# Design review: a minibinder for an HxlR-type helix-turn-helix protein

The starting design is an 89-residue helical minibinder that sits against its target, an HTH hxlR-type domain-containing protein from Sphingomonadales, mainly through its second helix.

Target: MKTYQPSRSPCPIGRAARVLGDRWVLLILREAFFGAERFEDFIEPLGINRAALTSRLAILQEAGLMVREPPEGKRARYMLTERAKALTPMYREMADWGAQHLFGEDEAPTDWATKVS

Starting design: GMSKEEAREVVNKLREIVKNTEDEEDLDELLIRLEITALRYDGEAAEKIQRIADNGSLTSKEVLYKVLDLLENYPDVVEQYYETYMKNQ

This is the structural model for those sequences.
């Protein structure tokens, strides 16, 4: 059996997509940028089921985008790493594009930029 | 490495742990540990775990039992889980 490895694509977008190309991963990271840290902080706004969240938290930890504090035991917090914080410009561009192209005339997008610290 | 028979014994012990665990945070941690181990040692297993986890009609215990059933076919993953989390406890 082969050991799991991240993408070996020579294309940087291909490598990024291996990690980020899941809608739940993108939205979990968005909530973390908004301050979510505890398991329930992700469940409530996303409506994601617990096992699906757990699976993505495992992926995010293995990708070096989140760390669990404490490493073991109760009351875990899932914290963004510096690698994950480097995604801020990408999220800003995604929010701008979504606001420009995916909203109707009588809809108002949330100001994503004022919520990211 | 670990034989299929040895892996089944470990999986059966994990089934008993799941049966006797009611705290959702403990069940979450068990699933996280299993998936991290699979991500490190067998990406096929990890992908199958994710599909089980995405079934929104399953309870935490139901997901774990299905994952454990799956892992009987991945003795290398079971061995690494045992070495990391169970040996020496």

Binder Leu31, Ile32, Glu35, Ile36 and Leu39 lie along the target helix spanning Arg50 to Glu62. An acidic cluster, binder Asp23 to Glu29, meets target Arg50, Arg68 and Lys74, while the binder's third helix reaches target Ala51, Ala52 and Arg56. Nothing here is measured; every structure and outcome is predicted.

## Candidate 1

The mutations are aspartate in place of Glu35, which hydrogen-bonds to target Ser55, and phenylalanine in place of Ala53, which touches target Ala51. Together they greatly weaken predicted affinity. No reliable binding arrangement emerges, so contacts cannot show whether lost reach or added bulk is responsible.

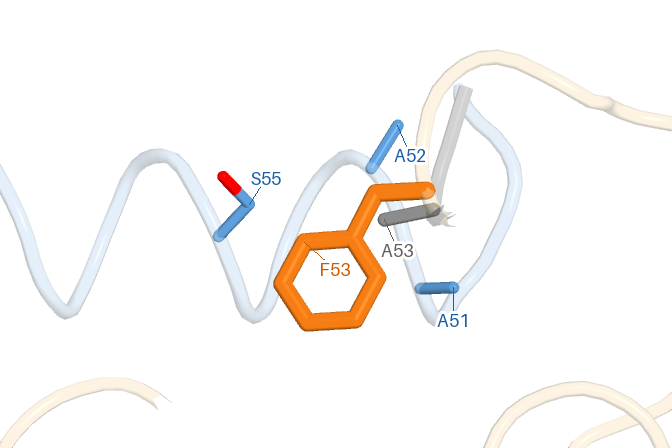
Phenylalanine in place of Ala53 near target Ala51, Ala52 and Ser55, with the old side chain gray, the new one orange and target residues blue. The close-ups each come from a single predicted structure, whose polar contacts are dashed; the text goes by what most predictions agree on, which may be fewer bonds.

## Candidate 2

The binder takes methionine in place of Gln50, a third-helix residue resting against target Arg56. What follows for modelled binding is no net effect. Methionine keeps that contact, so a greasier side chain of similar size apparently adds little.

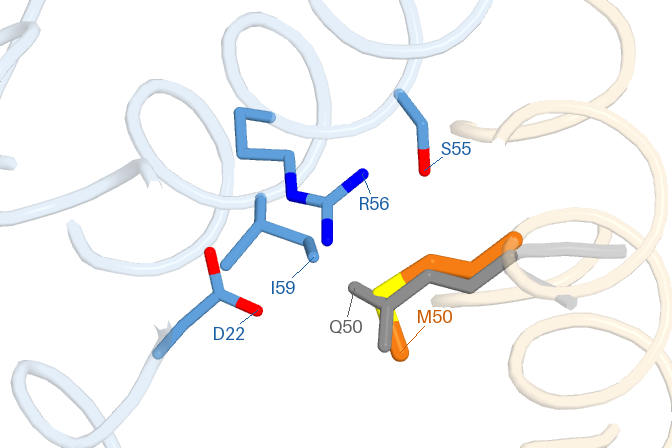
Methionine in place of Gln50, with target Asp22 and Arg56.

## Candidate 3

Arginine goes in place of Glu25, which hydrogen-bonds to the backbone of target Arg75 and Ala76, and phenylalanine in place of Glu29, which pairs with target Arg68. Once both are introduced, the predicted interaction weakens sharply. The binder's placement becomes uncertain; this basic patch probably needs acidic partners.

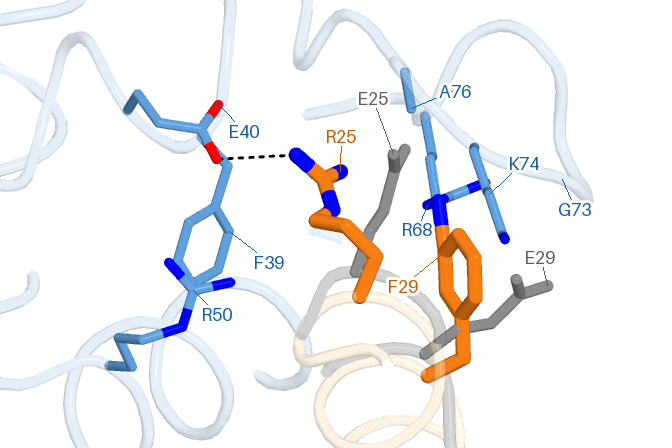
Arginine in place of Glu25 and phenylalanine in place of Glu29, with target Arg50, Arg68 and Lys74.

## Candidate 4

Tryptophan in place of Glu25, beside target Lys74, accompanies leucine in place of Ala53, beside target Ala51. The pair greatly lowers expected affinity. No dependable complex forms in the model, and either larger side chain could be crowding the target.

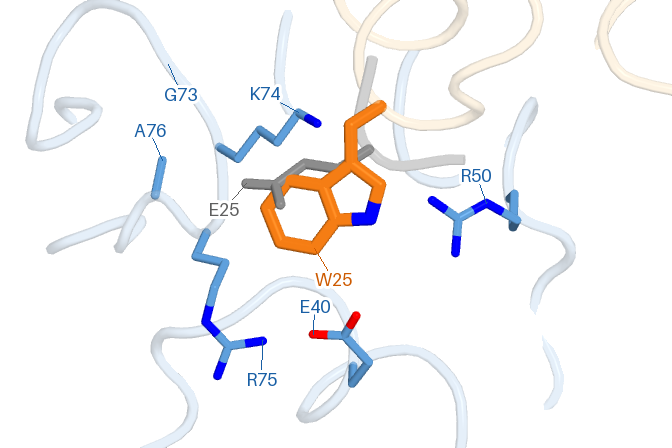
Tryptophan in place of Glu25, with target Lys74, Arg75 and Ala76.

## Candidate 5

The binder receives glutamate in place of Asp26, a salt-bridge partner of target Lys74, and histidine in place of Ile36, which touches target Ala58 and Glu62. Predicted binding is impaired. The geometry is too uncertain to explain why.

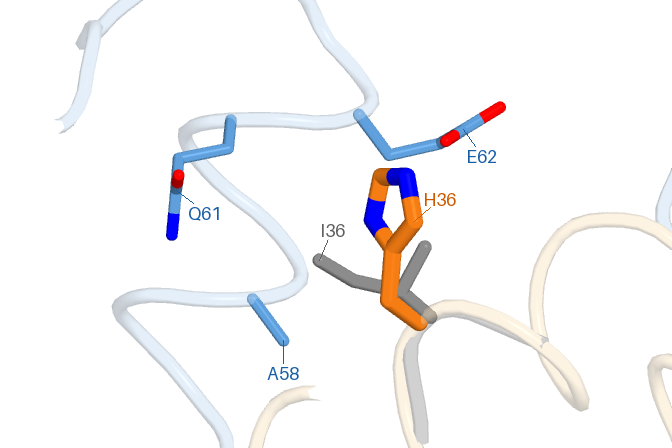
Histidine in place of Ile36, with target Ala58, Gln61 and Glu62.

## Candidate 6

Glutamine goes in place of Glu35, against target Ser55 and Ala58, and lysine in place of Gln50, against target Arg56. With both introduced, the computed interaction strengthens, and this becomes the current lead.

Gln35 keeps the hydrogen bond to target Ser55, while Lys50 forms a salt bridge with target Asp22 despite the like charge of nearby Arg56. The new ion pair may help, as may removing a charge from the packed helix face.

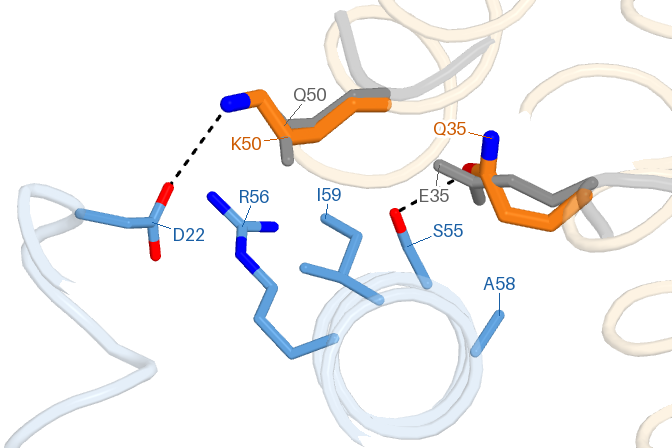
Lysine in place of Gln50 and glutamine in place of Glu35, with target Asp22, Ser55 and Arg56.

## Candidate 7

This candidate has tryptophan in place of Leu39, which nestles among target Tyr4, Ala58, Ile59 and Glu62, and leucine in place of Ala53, next to target Ala51. The mutations weaken predicted affinity.

The binder shifts: Trp39 reaches target Pro6 and Ala63, and binder Asp23 and Asp26 lose their salt bridges to target Lys74, although Glu25 gains one. Extra bulk at either site plausibly displaces the helix.

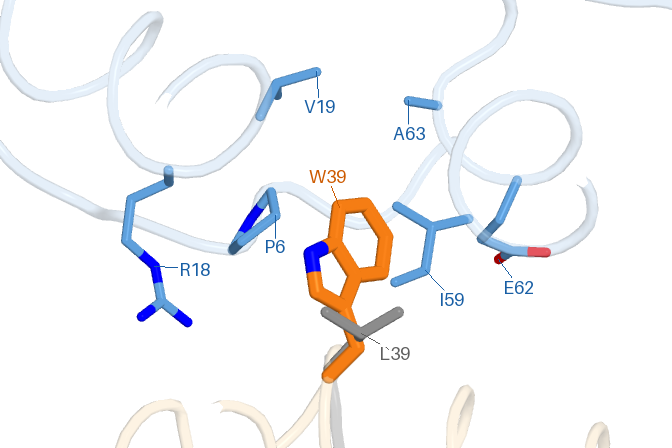
Tryptophan in place of Leu39, with the old binder laid onto the new pose, near target Pro6, Ile59, Glu62 and Ala63.

## Candidate 8

The binder takes valine in place of Leu31, which covers target Ala51 and Thr54, and lysine in place of Arg40, which pairs with target Glu62. The modelled result is poorer binding. Val31 no longer reaches target Ala51, and Lys40 loses the salt bridge despite gaining a backbone hydrogen bond with target Tyr4. Either loss could matter.

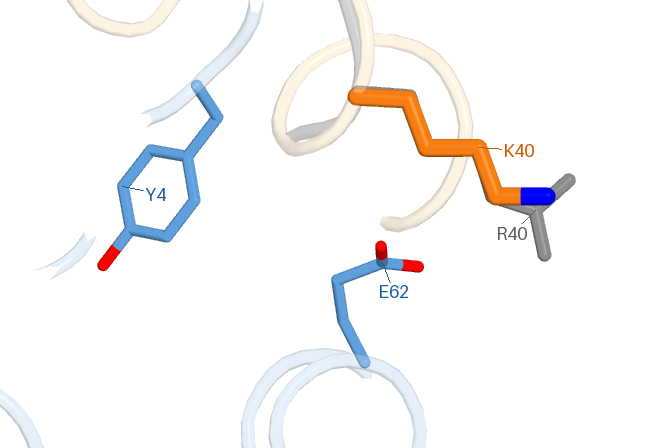
Lysine in place of Arg40, with target Tyr4 and Glu62.

## Candidate 9

Phenylalanine goes in place of Gly43, which only grazes the target's N-terminus, and threonine in place of Lys50, the partner of target Asp22. Afterward, the predicted interaction persists about unaltered, and neither mutation is kept. Phe43 meets target Tyr4 and Pro6, and Thr50 hydrogen-bonds to target Ser55, perhaps offsetting the lost salt bridge.

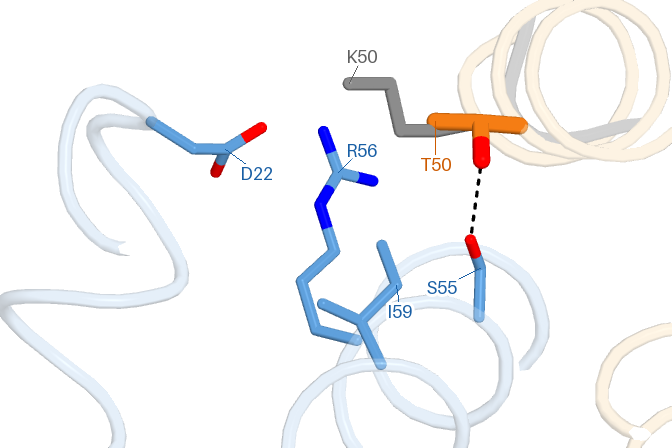
Threonine in place of Lys50, with target Asp22, Ser55 and Arg56.

## Candidate 10

Asparagine in place of Asp42, at the fringe of target Lys2 and Thr3, joins tryptophan in place of Lys50, which pairs with target Asp22. These greatly reduce computed affinity. Asn42 makes no lasting contact, and Trp50 lies across target Asp22, Ser55, Arg56 and Ile59. Covering charged groups without pairing them is probably costly, though the two mutations are not separated.

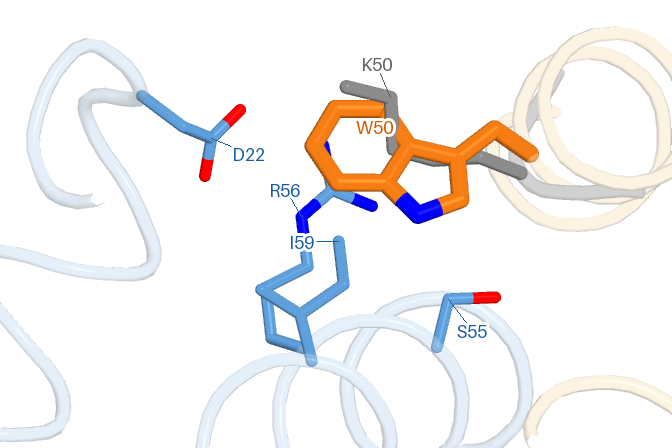
Tryptophan in place of Lys50, with target Asp22, Ser55, Arg56 and Ile59.

## Candidate 11

The sole mutation is methionine in place of Gln35, which hydrogen-bonds to target Ser55 and touches Ala58. What follows is enhanced predicted binding, and Met35 joins the current lead.

Methionine gives up the hydrogen bond but stays against both residues and also reaches target Ile59. A flexible, nonpolar side chain seems to suit this largely hydrophobic patch better than an amide.

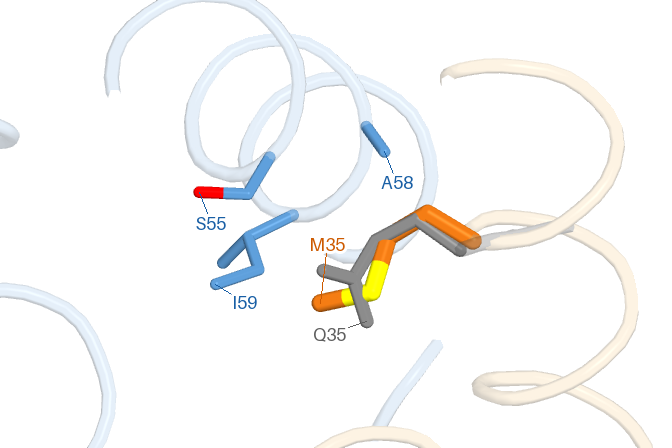
Methionine in place of Gln35, with target Ser55, Ala58 and Ile59.

## Candidate 12

Glutamine returns in place of Lys50, which contacts target Asp22 and Arg56. Once it is introduced, the modelled interaction weakens. Gln50 still touches target Arg56 but forms no salt bridge with Asp22. This single reversal suggests that lysine's charge contributes in its own right.

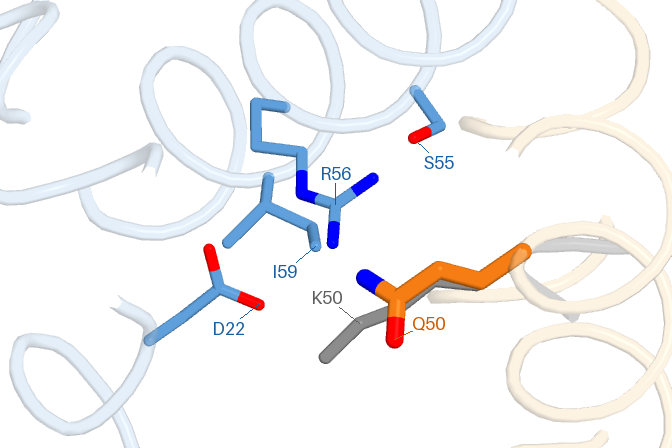
Glutamine in place of Lys50, with target Asp22 and Arg56.

## Candidate 13

Aspartate stands in place of Glu25, which hydrogen-bonds to the backbone of target Arg75, and glutamine in place of Leu31, against target Ala51 and Thr54. The combination lowers predicted affinity. Asp25 leaves the loop for target Arg50, while Gln31 adds a hydrogen bond to the backbone of target Ala51. These gains apparently do not repay the lost loop contact or the added polarity.

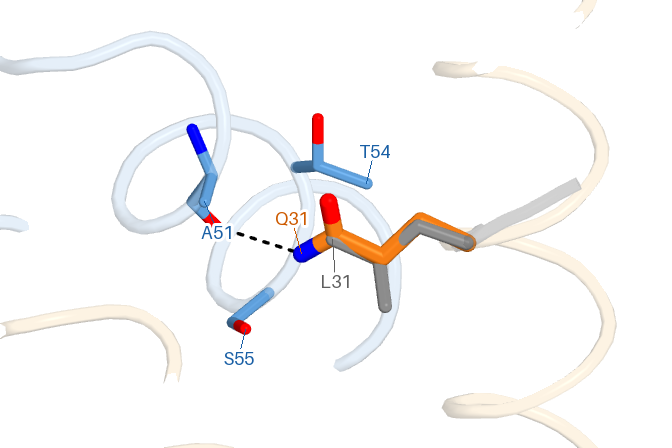
Glutamine in place of Leu31, with target Ala51, Thr54 and Ser55.

## Candidate 14

The binder receives asparagine in place of Asp23, paired with target Lys74, and aspartate in place of Leu39, amid target Tyr4, Ala58, Ile59 and Glu62. Expected binding is severely impaired. Both salt bridges to target Lys74 vanish, and Asp39 touches only the like-charged target Glu62. Repulsion, lost packing and lost ion pairs may all contribute.

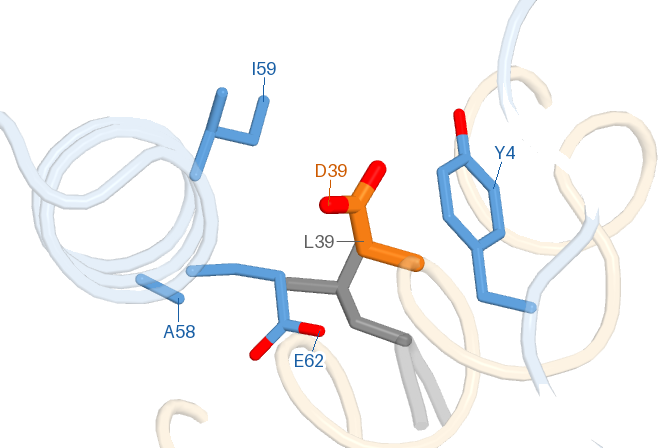
Aspartate in place of Leu39, with target Tyr4, Ala58, Ile59 and Glu62.

## Candidate 15

Isoleucine goes in place of Leu39, between target Tyr4 and the target helix, and glutamine in place of Lys50, opposite target Asp22. With both present, the predicted interaction weakens. Ile39 misses target Tyr4, and Gln50 hydrogen-bonds to it but lacks the salt bridge. Glutamine alone is already unfavorable, so isoleucine's share is unclear.

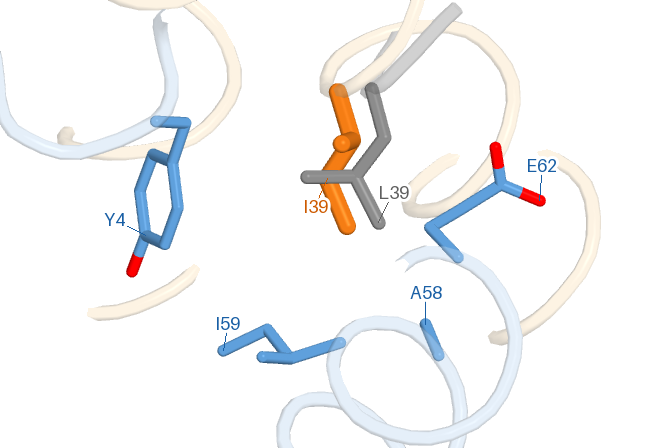
Isoleucine in place of Leu39, with target Tyr4, Ala58, Ile59 and Glu62.

## Candidate 16

Arginine in place of Asp28, a salt-bridge partner of target Arg50, comes with proline in place of Leu39, whose neighbors include target Ile59 and Glu62. They sharply weaken modelled affinity. Arg28 brings positive charge close to target Arg50, and Pro39 scarcely reaches the target. Repulsion is a likely cause, and proline may also distort the helix.

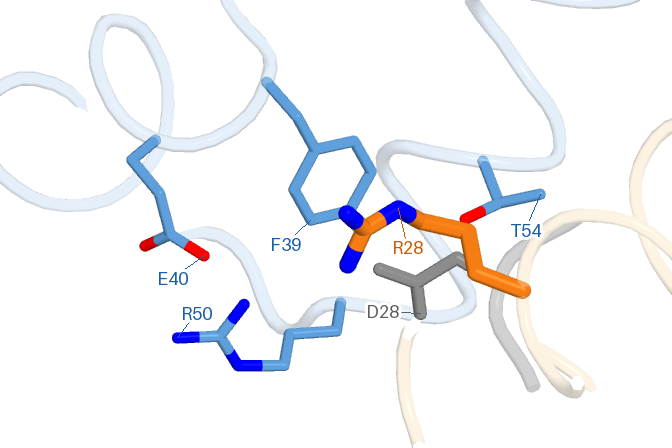
Arginine in place of Asp28, with target Phe39, Arg50 and Thr54.

## Candidate 17

The binder takes aspartate in place of Glu25, against target Lys74 and Arg75, and valine in place of Ala53, against target Ala51. The predicted consequence is poorer binding. Asp25 again trades its loop hydrogen bond for a salt bridge with target Arg50, while Val53 adds contacts with target Asn49 and Ala52. The acid may be too short, or valine too bulky.

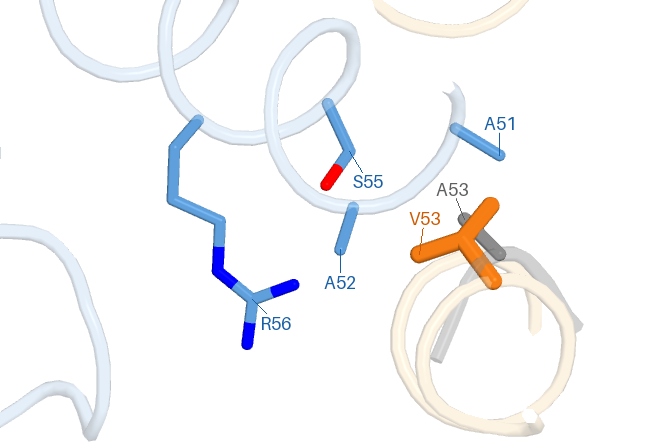
Valine in place of Ala53, with target Ala51 and Ala52.

## Candidate 18

Phenylalanine goes in place of Ile32, which touches target Thr54, Leu57, Ala58 and Tyr78, and glutamine in place of Ser60, which just brushes target Arg50. Once both are introduced, the computed interaction strengthens, making this the current lead.

Phe32 keeps the three helix contacts and exchanges target Tyr78 for Arg68, whose positive charge may favor an aromatic ring. From the fourth helix, Gln60 rests on target Arg50 and Ala51 and hydrogen-bonds to the latter's backbone. Either mutation could supply the gain.

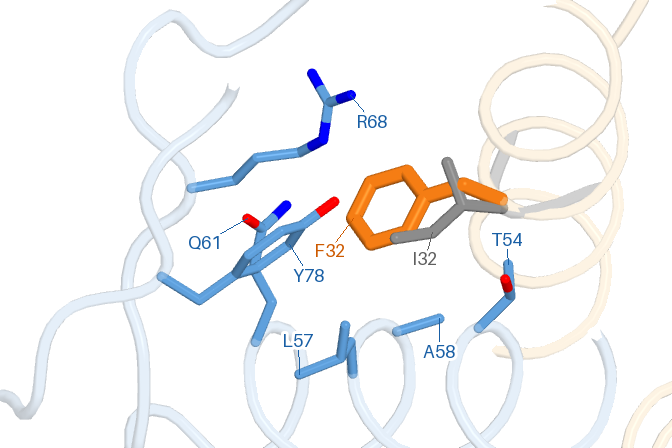
Phenylalanine in place of Ile32, with target Thr54, Leu57, Ala58, Arg68 and Tyr78.

## The final design

Candidate 18 is the best overall, with predicted binding far better than that of the start. It carries Phe32, Met35, Lys50 and Gln60, and its interface is modelled with confidence.

Final design: GMSKEEAREVVNKLREIVKNTEDEEDLDELLFRLMITALRYDGEAAEKIKRIADNGSLTQKEVLYKVLDLLENYPDVVEQYYETYMKNQ

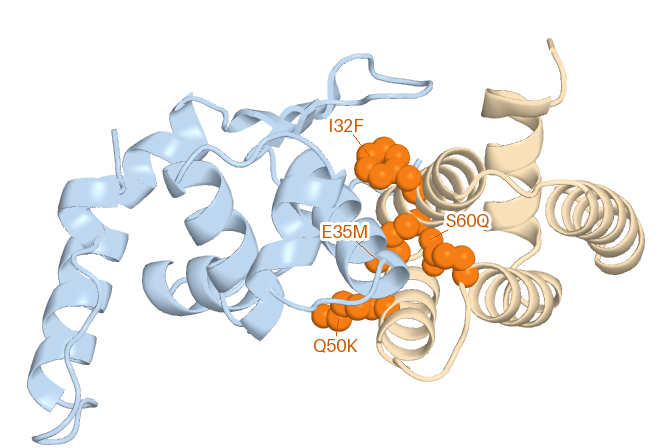
The final complex, with the target pale blue, the binder pale orange and side chains that differ from the start as orange spheres.

## What this target wants

The predictions favor a nonpolar binder face along the target helix: Leu31, Phe32, Met35, Ile36 and Leu39. Around it they favor complementary charges, with acids from binder positions 23 to 29 facing target Arg50, Arg68 and Lys74, Arg40 facing target Glu62, and Lys50 facing target Asp22. Near target Ala51, they favor a small Ala53 and a longer, polar Gln60. Only Met35 and Lys50 are supported by single mutations; Phe32 and Gln60 are supported as a pair.

On the evidence of paired mutations, the predictions disfavor positive charge in the acidic cluster, shortening Glu25, enlarging Ala53, a smaller or polar residue at binder position 31, and tryptophan, aspartate or proline in place of Leu39.